A two-helix minibinder on an archaeal cytidine deaminase

The surface this binder covers is a patchwork of loops, short stretches of helix and part of a strand, where tyrosines lie among acidic and basic side chains. It belongs to a cytidine deaminase from Archaea, and the binder is a 67-residue chain with two helices joined by a loop. All structures and binding effects here are inferred by computation, and none has been observed.

Target sequence: MVDPLVEQARSALTDAYAPYSSYRVGAALRTADDTVVVGCNIENANYSNSIHAEEVAIAEAVKTGHTEFAKLAVTSAARDGVTPCGMCRQTLAEFCDESFPIVCDRGDNVDDYTLGELLPKAISQDTLDAASEAGDAE

Starting binder: SEKMKKKIIEILYEIIERQDAEIMYLKYLISQAEDKESEEVKAMIKLIYAMERQQGPYFRIIKELRQ

The predicted pose of the binder on its target:
Amino acid sequence: MVDPLVEQARSALTDAYAPYSSYRVGAALRTADDTVVVGCNIENANYSNSIHAEEVAIAEAVKTGHTEFAKLAVTSAARDGVTPCGMCRQTLAEFCDESFPIVCDRGDNVDDYTLGELLPKAISQDTLDAASEAGDAE
Amino acid sequence: SEKMKKKIIEILYEIIERQDAEIMYLKYLISQAEDKESEEVKAMIKLIYAMERQQGPYFRIIKELRQ
């Protein structure tokens, strides 16, 4: 059985405005009180101003009084397992902790993630910052 | 080994972070372009799109290595 939230994301992408990339994306966001809001990408001639499907869904949720989220589904017309972009991941982090579930649609399968798994984490050995102590030892 | 898996995961996250920075820079260049329908801008949009689509597979590899 396909996740119902994924089905809602799939329906939303049909409204996408993607004349520049031809890459249509849909998102469905379930809030903590079980409301679902959807979004689709809205491209701009100045591509840097394009609005991602996830941002549209988040904006709708917040505008309607919902700031606690339970799950996000993302899909593309290519059913390629598209993940939220770096900006969308940071926006989600404003409202959600690392355990927040994100499902990315691959058609016959989904990729299940938590937000924490999609946030780049550099565990540095402090190689650049070790001047006061390890720099002398090394 | 577990140490090797951790190194590979770290490298994949570094690639993702590098791609995110490159995407931001390409978007900046597009915003500064005089002709936003030029072949150069179209090529930059295709690059952004390609990098964004590569990240799904990277995250899948990371998840597999953590299991």

Each mutant is made from, and compared with, the parent sequence, meaning the best design up to that point. Substitutions are always in the binder.

What is the predicted binding consequence of Ile16Ser with Lys63Tyr? Greatly reduced binding, with no reliable placement on the target. In the parent, Ile16 in the first helix only grazes target Arg89. Lys63 in the second helix lies against target Tyr113, hydrogen-bonds to the Asp112 backbone and forms a salt bridge with Glu117. Tyrosine cannot supply that charge, and serine removes hydrophobic bulk, so either could be responsible.

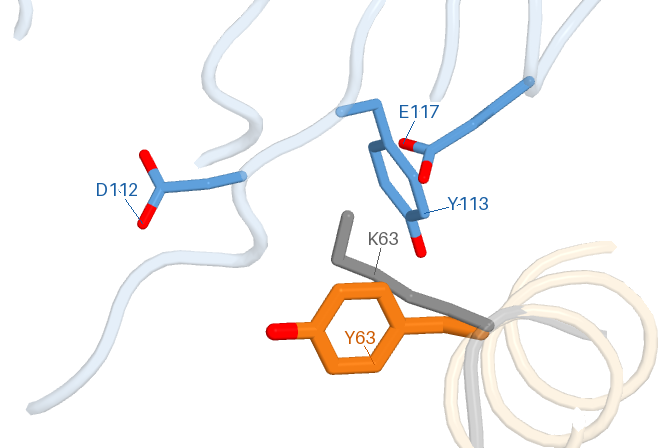
Lys63Tyr overlaid on the parent's pose near target Asp112, Tyr113 and Glu117, with the old side chain gray, the new one orange and target residues blue. Dashes in these pictures mark polar contacts in a single prediction; a bond that most other predictions lack is treated as absent in the text.

If Ser31Asn and Phe59Leu were adopted, would they be worth keeping? No, predicted binding declines steeply, and the pose becomes uncertain. Ser31 in the first helix merely brushes target Asn46 and Ser48, whereas Phe59 in the second nestles among target Thr83, Arg89, Tyr113 and Leu118. Leucine may be too small to stand in for the ring, though Asn31 could contribute too.

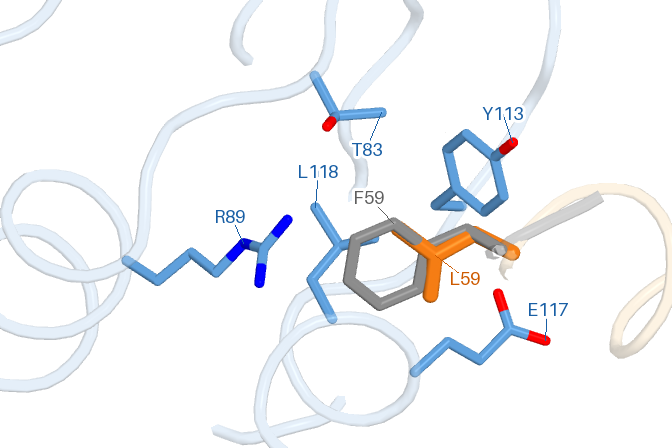
Phe59Leu beside target Thr83, Arg89, Tyr113 and Leu118.

Is modelled binding worse or better with Arg18Lys and Lys36His? Better. Position 18 in the first helix has no lasting contact with the target as either residue. In the loop, His36 rests against target Asn46, as the lysine did. A compact ring may suit that polar spot, but the contacts do not explain the gain or assign it to either substitution. Both enter the parent sequence.

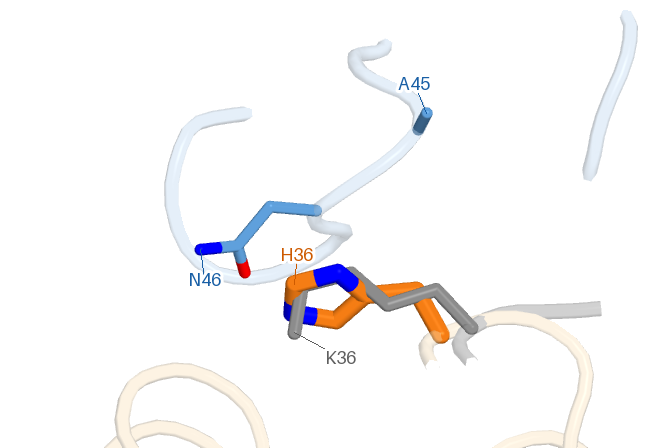
Lys36His beside target Ala45 and Asn46.

Does Arg60Ala give the target a stronger partner than the parent? No, a weaker one is predicted. Arg60 in the second helix forms a salt bridge with target Asp111 and lies against Arg106, despite their like charges. Alanine keeps only the backbone hydrogen bond to target Tyr113. The arginine's contacts apparently outweigh any repulsion.

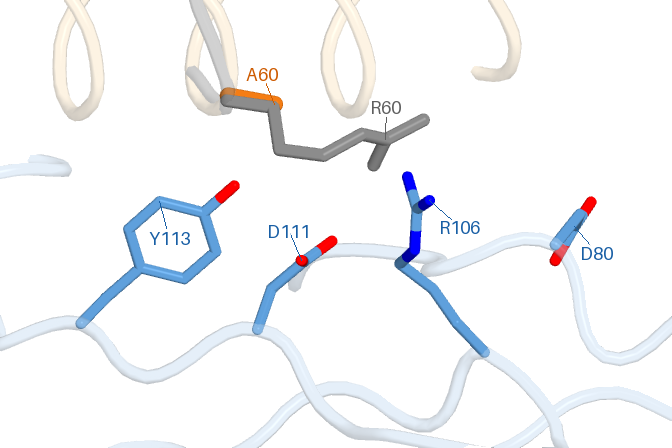
Arg60Ala beside target Arg106, Asp111 and Tyr113.

How is Lys27Leu expected to affect binding? It enhances it. Leucine in the first helix keeps the lysine's contact with target Ser48, and nearby binder Met24 now settles against target Met87. The lysine had no salt bridge to lose, and an uncharged, hydrophobic side chain probably fits this patch more comfortably. Leu27 is carried forward.

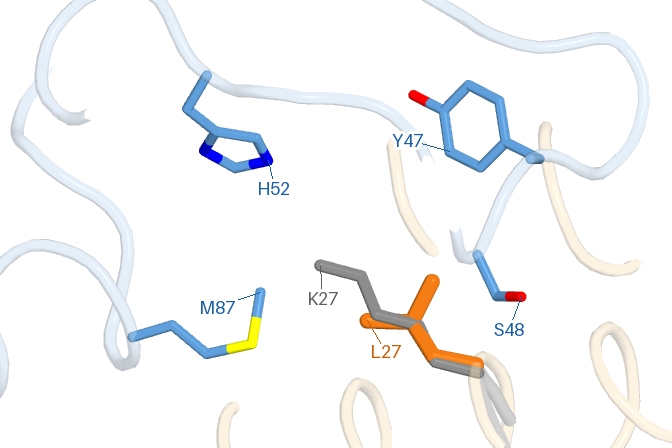
Lys27Leu beside target Tyr47, Ser48 and Met87.

Would Arg53Val with Phe59Lys be worth adopting? No, computed binding falls sharply, and no dependable pose emerges. In the parent, Arg53 in the second helix leans on target Tyr23 and pairs with Asp80, a salt bridge that valine cannot make. Lysine at 59 replaces an aromatic ring with a positive charge where target Arg89 is close. Either could be costly.

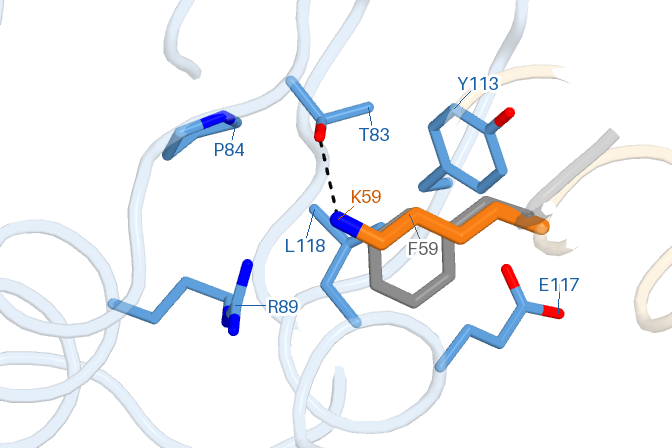
Phe59Lys beside target Thr83, Arg89, Tyr113 and Leu118.

Does the model rate binding worse or better with Glu17Arg? Neither; it is about the same. Both side chains reach from the first helix to rest on target Pro120. This contact seems to use their hydrocarbon portions, with little regard for the charge at the tip. The parent keeps Glu17.

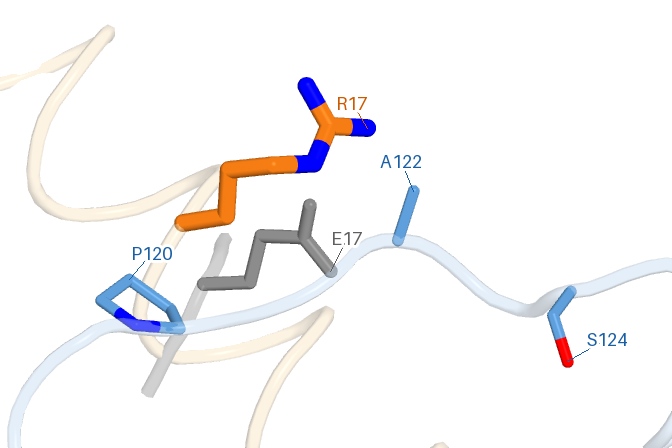
Glu17Arg beside target Pro120, Ala122 and Ser124.

Do Asp35Asn and Arg60Pro make a stronger partner for the target? No, a far weaker one in the prediction, which cannot place the binder with confidence. Asp35 in the loop has no persistent target contact. Proline at 60 removes the charge that pairs with target Asp111, as alanine did, and also lacks the backbone NH a helix needs. It is the likelier cause, though it is not tested alone.

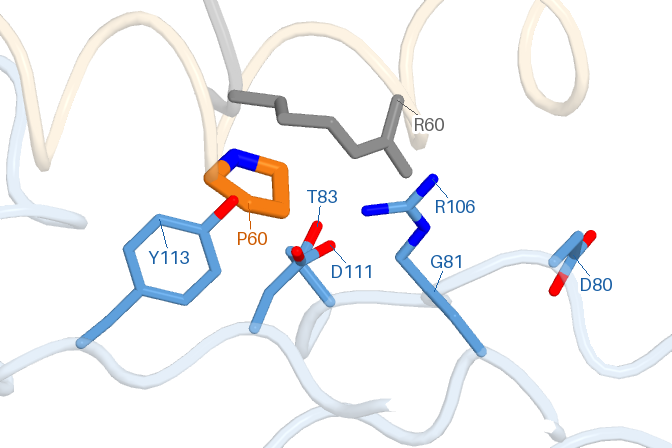
Arg60Pro overlaid on the parent's pose near target Arg106, Asp111 and Tyr113.

What do Ile16Glu and Arg66Leu do to predicted binding? They reduce it greatly. Glu16 turns a glancing contact with target Arg89 into a salt bridge, and Leu66, at the end of the second helix, lies against target Glu117, which the arginine only skimmed. Meanwhile binder Lys63 loses its packing against target Tyr113. Both polar replacements of Ile16 occur in poor mutants, so it may support the binder's own fold, but each comes with another substitution.

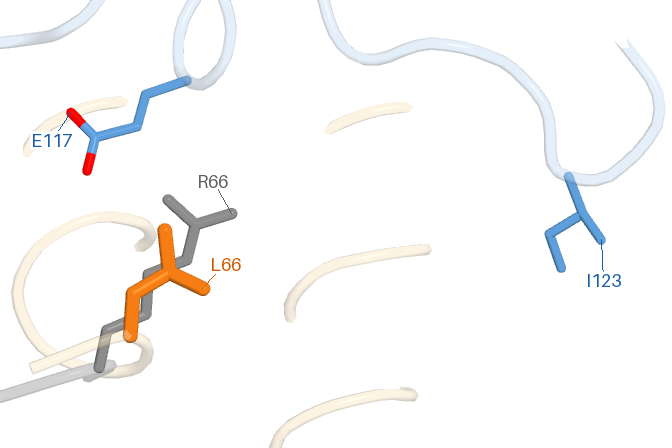
Arg66Leu beside target Glu117 and Ile123.

If Ile9Asn and Ile45Tyr were introduced, would they deserve to stay? No, modelled binding declines a great deal. Position 9 in the first helix stays clear of the target. Tyr45 in the second helix keeps the isoleucine's contact with target Tyr47, which binder Leu27 now also meets. These contacts do not explain the drop; asparagine may weaken the helix, or tyrosine may be too bulky.

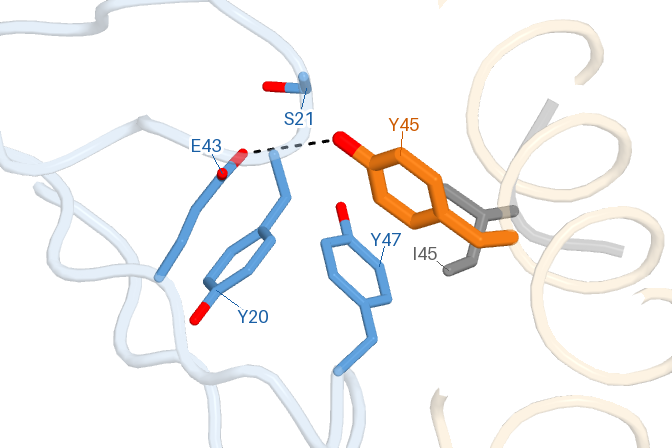
Ile45Tyr beside target Tyr20, Glu43 and Tyr47.

Is binding predicted to be worse or better with Asp20Gly? Worse. Asp20 in the first helix forms a salt bridge with target Arg89; glycine makes no lasting contact, and the binder shifts on the surface. The charge pair probably helps hold it in position, although glycine may also loosen the helix.

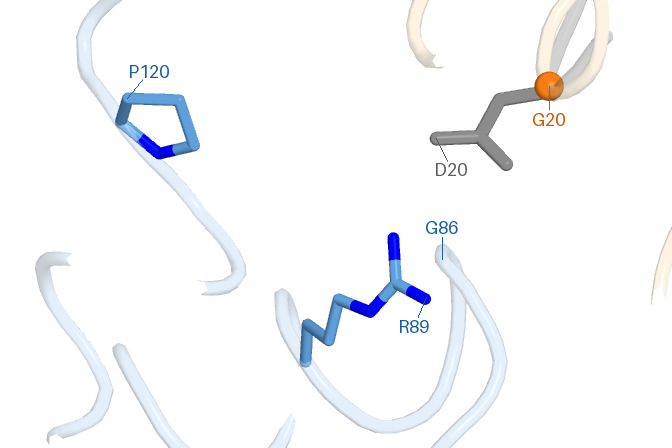
Asp20Gly beside target Gly86, Arg89 and Pro120.

Would Glu52Arg give the target a stronger partner? No, the computation points to a weaker one. Binder Glu52 in the second helix sits just within reach of target His52 and Cys85. Arginine presses against Cys85, and binder Leu27 gains contact with target Tyr47. The added contact brings no benefit, perhaps because this site prefers the original negative charge.

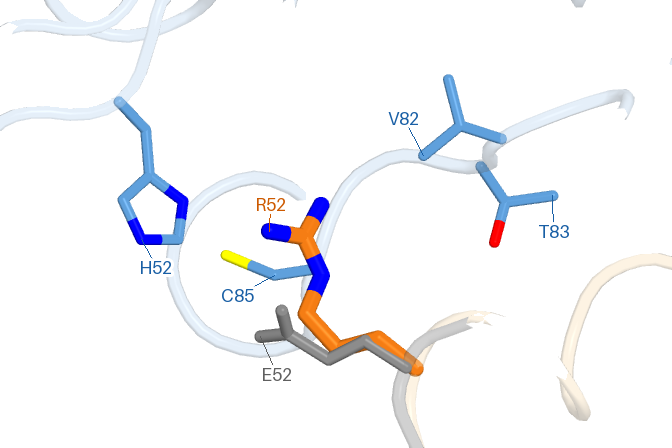
Glu52Arg beside target His52, Thr83 and Cys85.

What is the expected consequence of Glu10Arg? Essentially unaltered binding. Neither side chain at this position in the first helix holds a contact with the target, which probably explains why reversing the charge matters so little. The parent keeps Glu10.

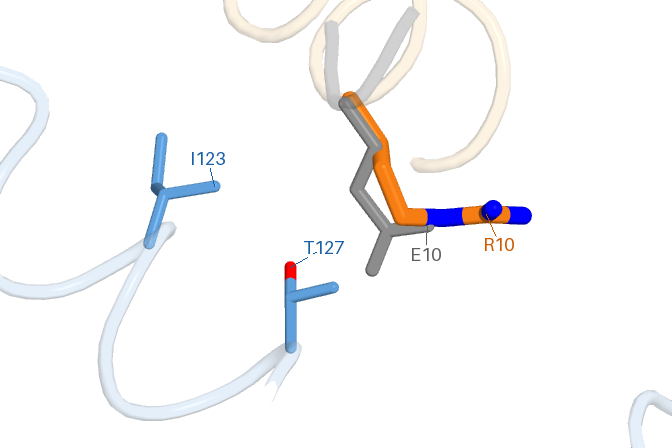
Glu10Arg with target Ile123 and Thr127.

Are Phe59Ile and Lys63Gln worth keeping? No, predicted binding declines severely. Ile59 keeps target Tyr113 and Leu118 and adds Glu117, but no longer reaches Thr83 or Arg89. Gln63 retains the lysine's neighbours, with a hydrogen bond to target Glu117 in place of the salt bridge.

The effects spread along the binder. Gly56 and Arg60 gain hydrogen bonds to target Tyr113, while Met24, Arg53 and Arg60 lose their packing against target Met87, Tyr23 and Arg106, respectively. The interface seems to rearrange unfavorably, though the two substitutions' shares cannot be separated.

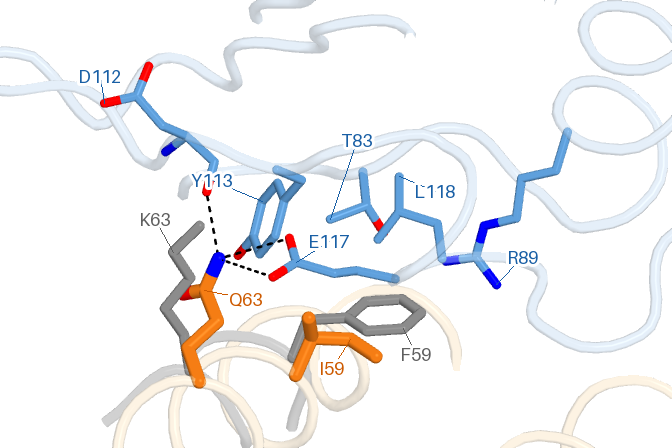
Phe59Ile and Lys63Gln beside target Thr83, Arg89, Tyr113, Glu117 and Leu118.

Is computed binding worse or better with Glu10Leu and Glu52Asn? Worse. Leu10 makes a new contact with target Thr127, while Asn52 keeps only a faint touch on target Cys85 and none on His52. Position 10 tolerates arginine, and both replacements of Glu52 remove its negative charge, so suspicion falls on Asn52 without clearing Leu10.

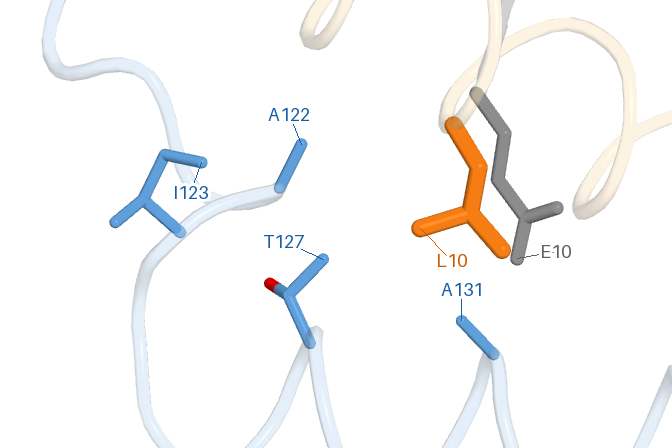
Glu10Leu beside target Ile123, Thr127 and Ala131.

Does Ser31Thr make the binder a stronger partner? No, it is modelled as a weaker one. Threonine brushes target Asn46 and Ser48 just as serine does, but binder His36 loses a contact it has in the parent with target Ala45. The extra methyl group may nudge the neighbouring loop. A need for a small residue here would also fit the earlier mutant containing Asn31.

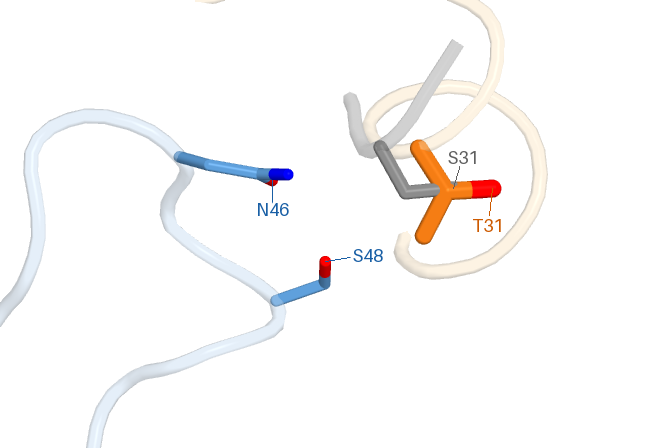
Ser31Thr beside target Asn46 and Ser48.

What follows for predicted binding from Gly56Ser with Pro57Ser? It is enhanced. Gly56 in the second helix only skims target Gly81, Thr83 and Tyr113, whereas Ser56 fits against Thr83 and hydrogen-bonds to both its backbone and its side chain. Position 57 has no steady target contact before or after, but removing a proline may regularize the helix. Either effect could help, and both substitutions join the parent sequence.

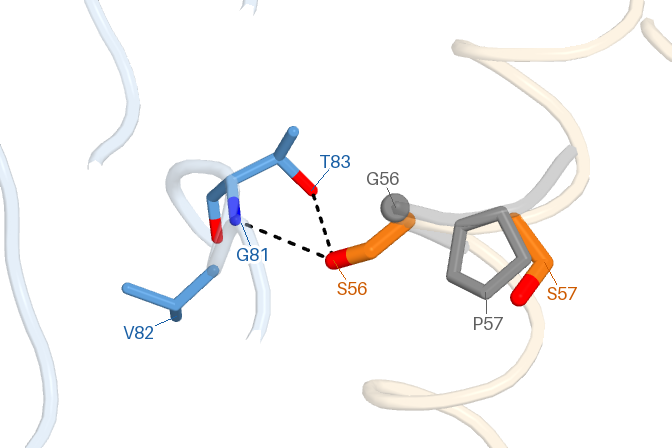
Gly56Ser and Pro57Ser beside target Gly81, Val82 and Thr83.

If Glu37Asp and Ala50Lys were adopted, would they be worth keeping? Not especially; expected binding barely changes. Neither position 37 in the loop nor position 50 in the second helix engages the target in parent or mutant, which is consistent with the neutral result. The parent stays as it is.

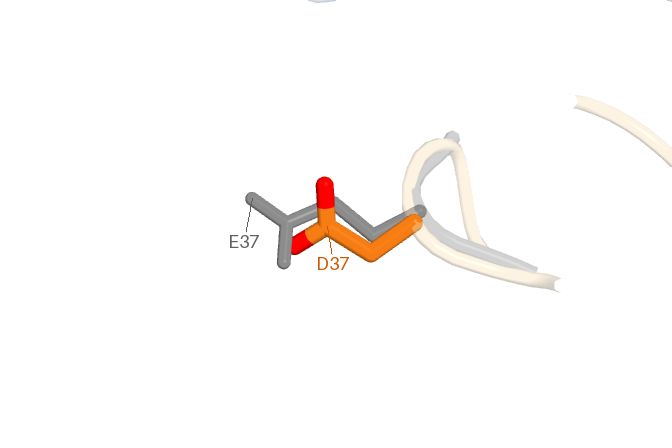
Glu37Asp, with no target residue near enough to be drawn.

The best design overall carries Arg18Lys, Lys27Leu, Lys36His, Gly56Ser and Pro57Ser. It is predicted to bind far better than the starting binder, and its interface is modelled with confidence.

Final binder: SEKMKKKIIEILYEIIEKQDAEIMYLLYLISQAEDHESEEVKAMIKLIYAMERQQSSYFRIIKELRQ

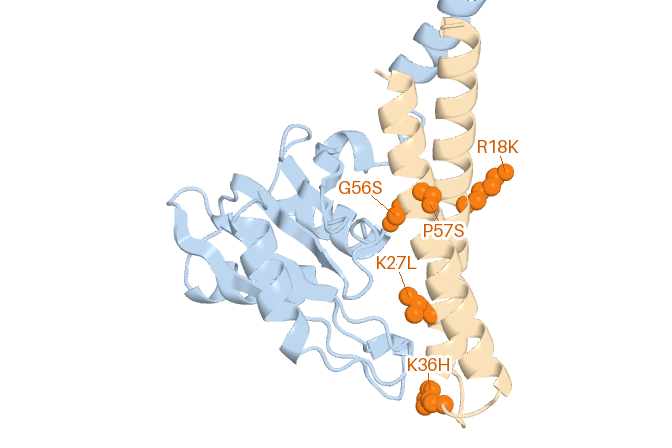
The whole final complex, with the target pale blue, the binder pale orange and side chains that differ from the start as orange spheres.

On the binder's second helix, the predictions favor an aromatic ring at 59 among target Thr83, Arg89, Tyr113 and Leu118, with long positive side chains at 53, 60 and 63 facing target Asp80, Asp111 and Glu117. Of these positions, only 60 is tested alone. They also favor a small hydrogen-bonding residue at 56 beside target Thr83, together with serine at 57, and keeping glutamate at 52.

On the first helix and loop, they favor an acid at 20 opposite target Arg89, leucine at 27 near Ser48, serine at 31 and, with less certainty, histidine at 36 beside Ala45 and Asn46. The modelled interface also rests on binder Tyr13 against target Pro120, Met24 against Met87, Ile30 and Ile45 against Tyr47, Tyr49 against Tyr23, and a hydrogen bond from Gln55 to Arg89, though their individual worth is untested.

The predictions argue against giving up the salt bridges at 20 and 60 or enlarging Ser31. More tentatively, they discourage replacing Phe59, making Ile9 or Ile16 polar, and putting proline in the second helix. Charge reversal is tolerated at 10 and 17, and a new contact is no guarantee of better predicted binding.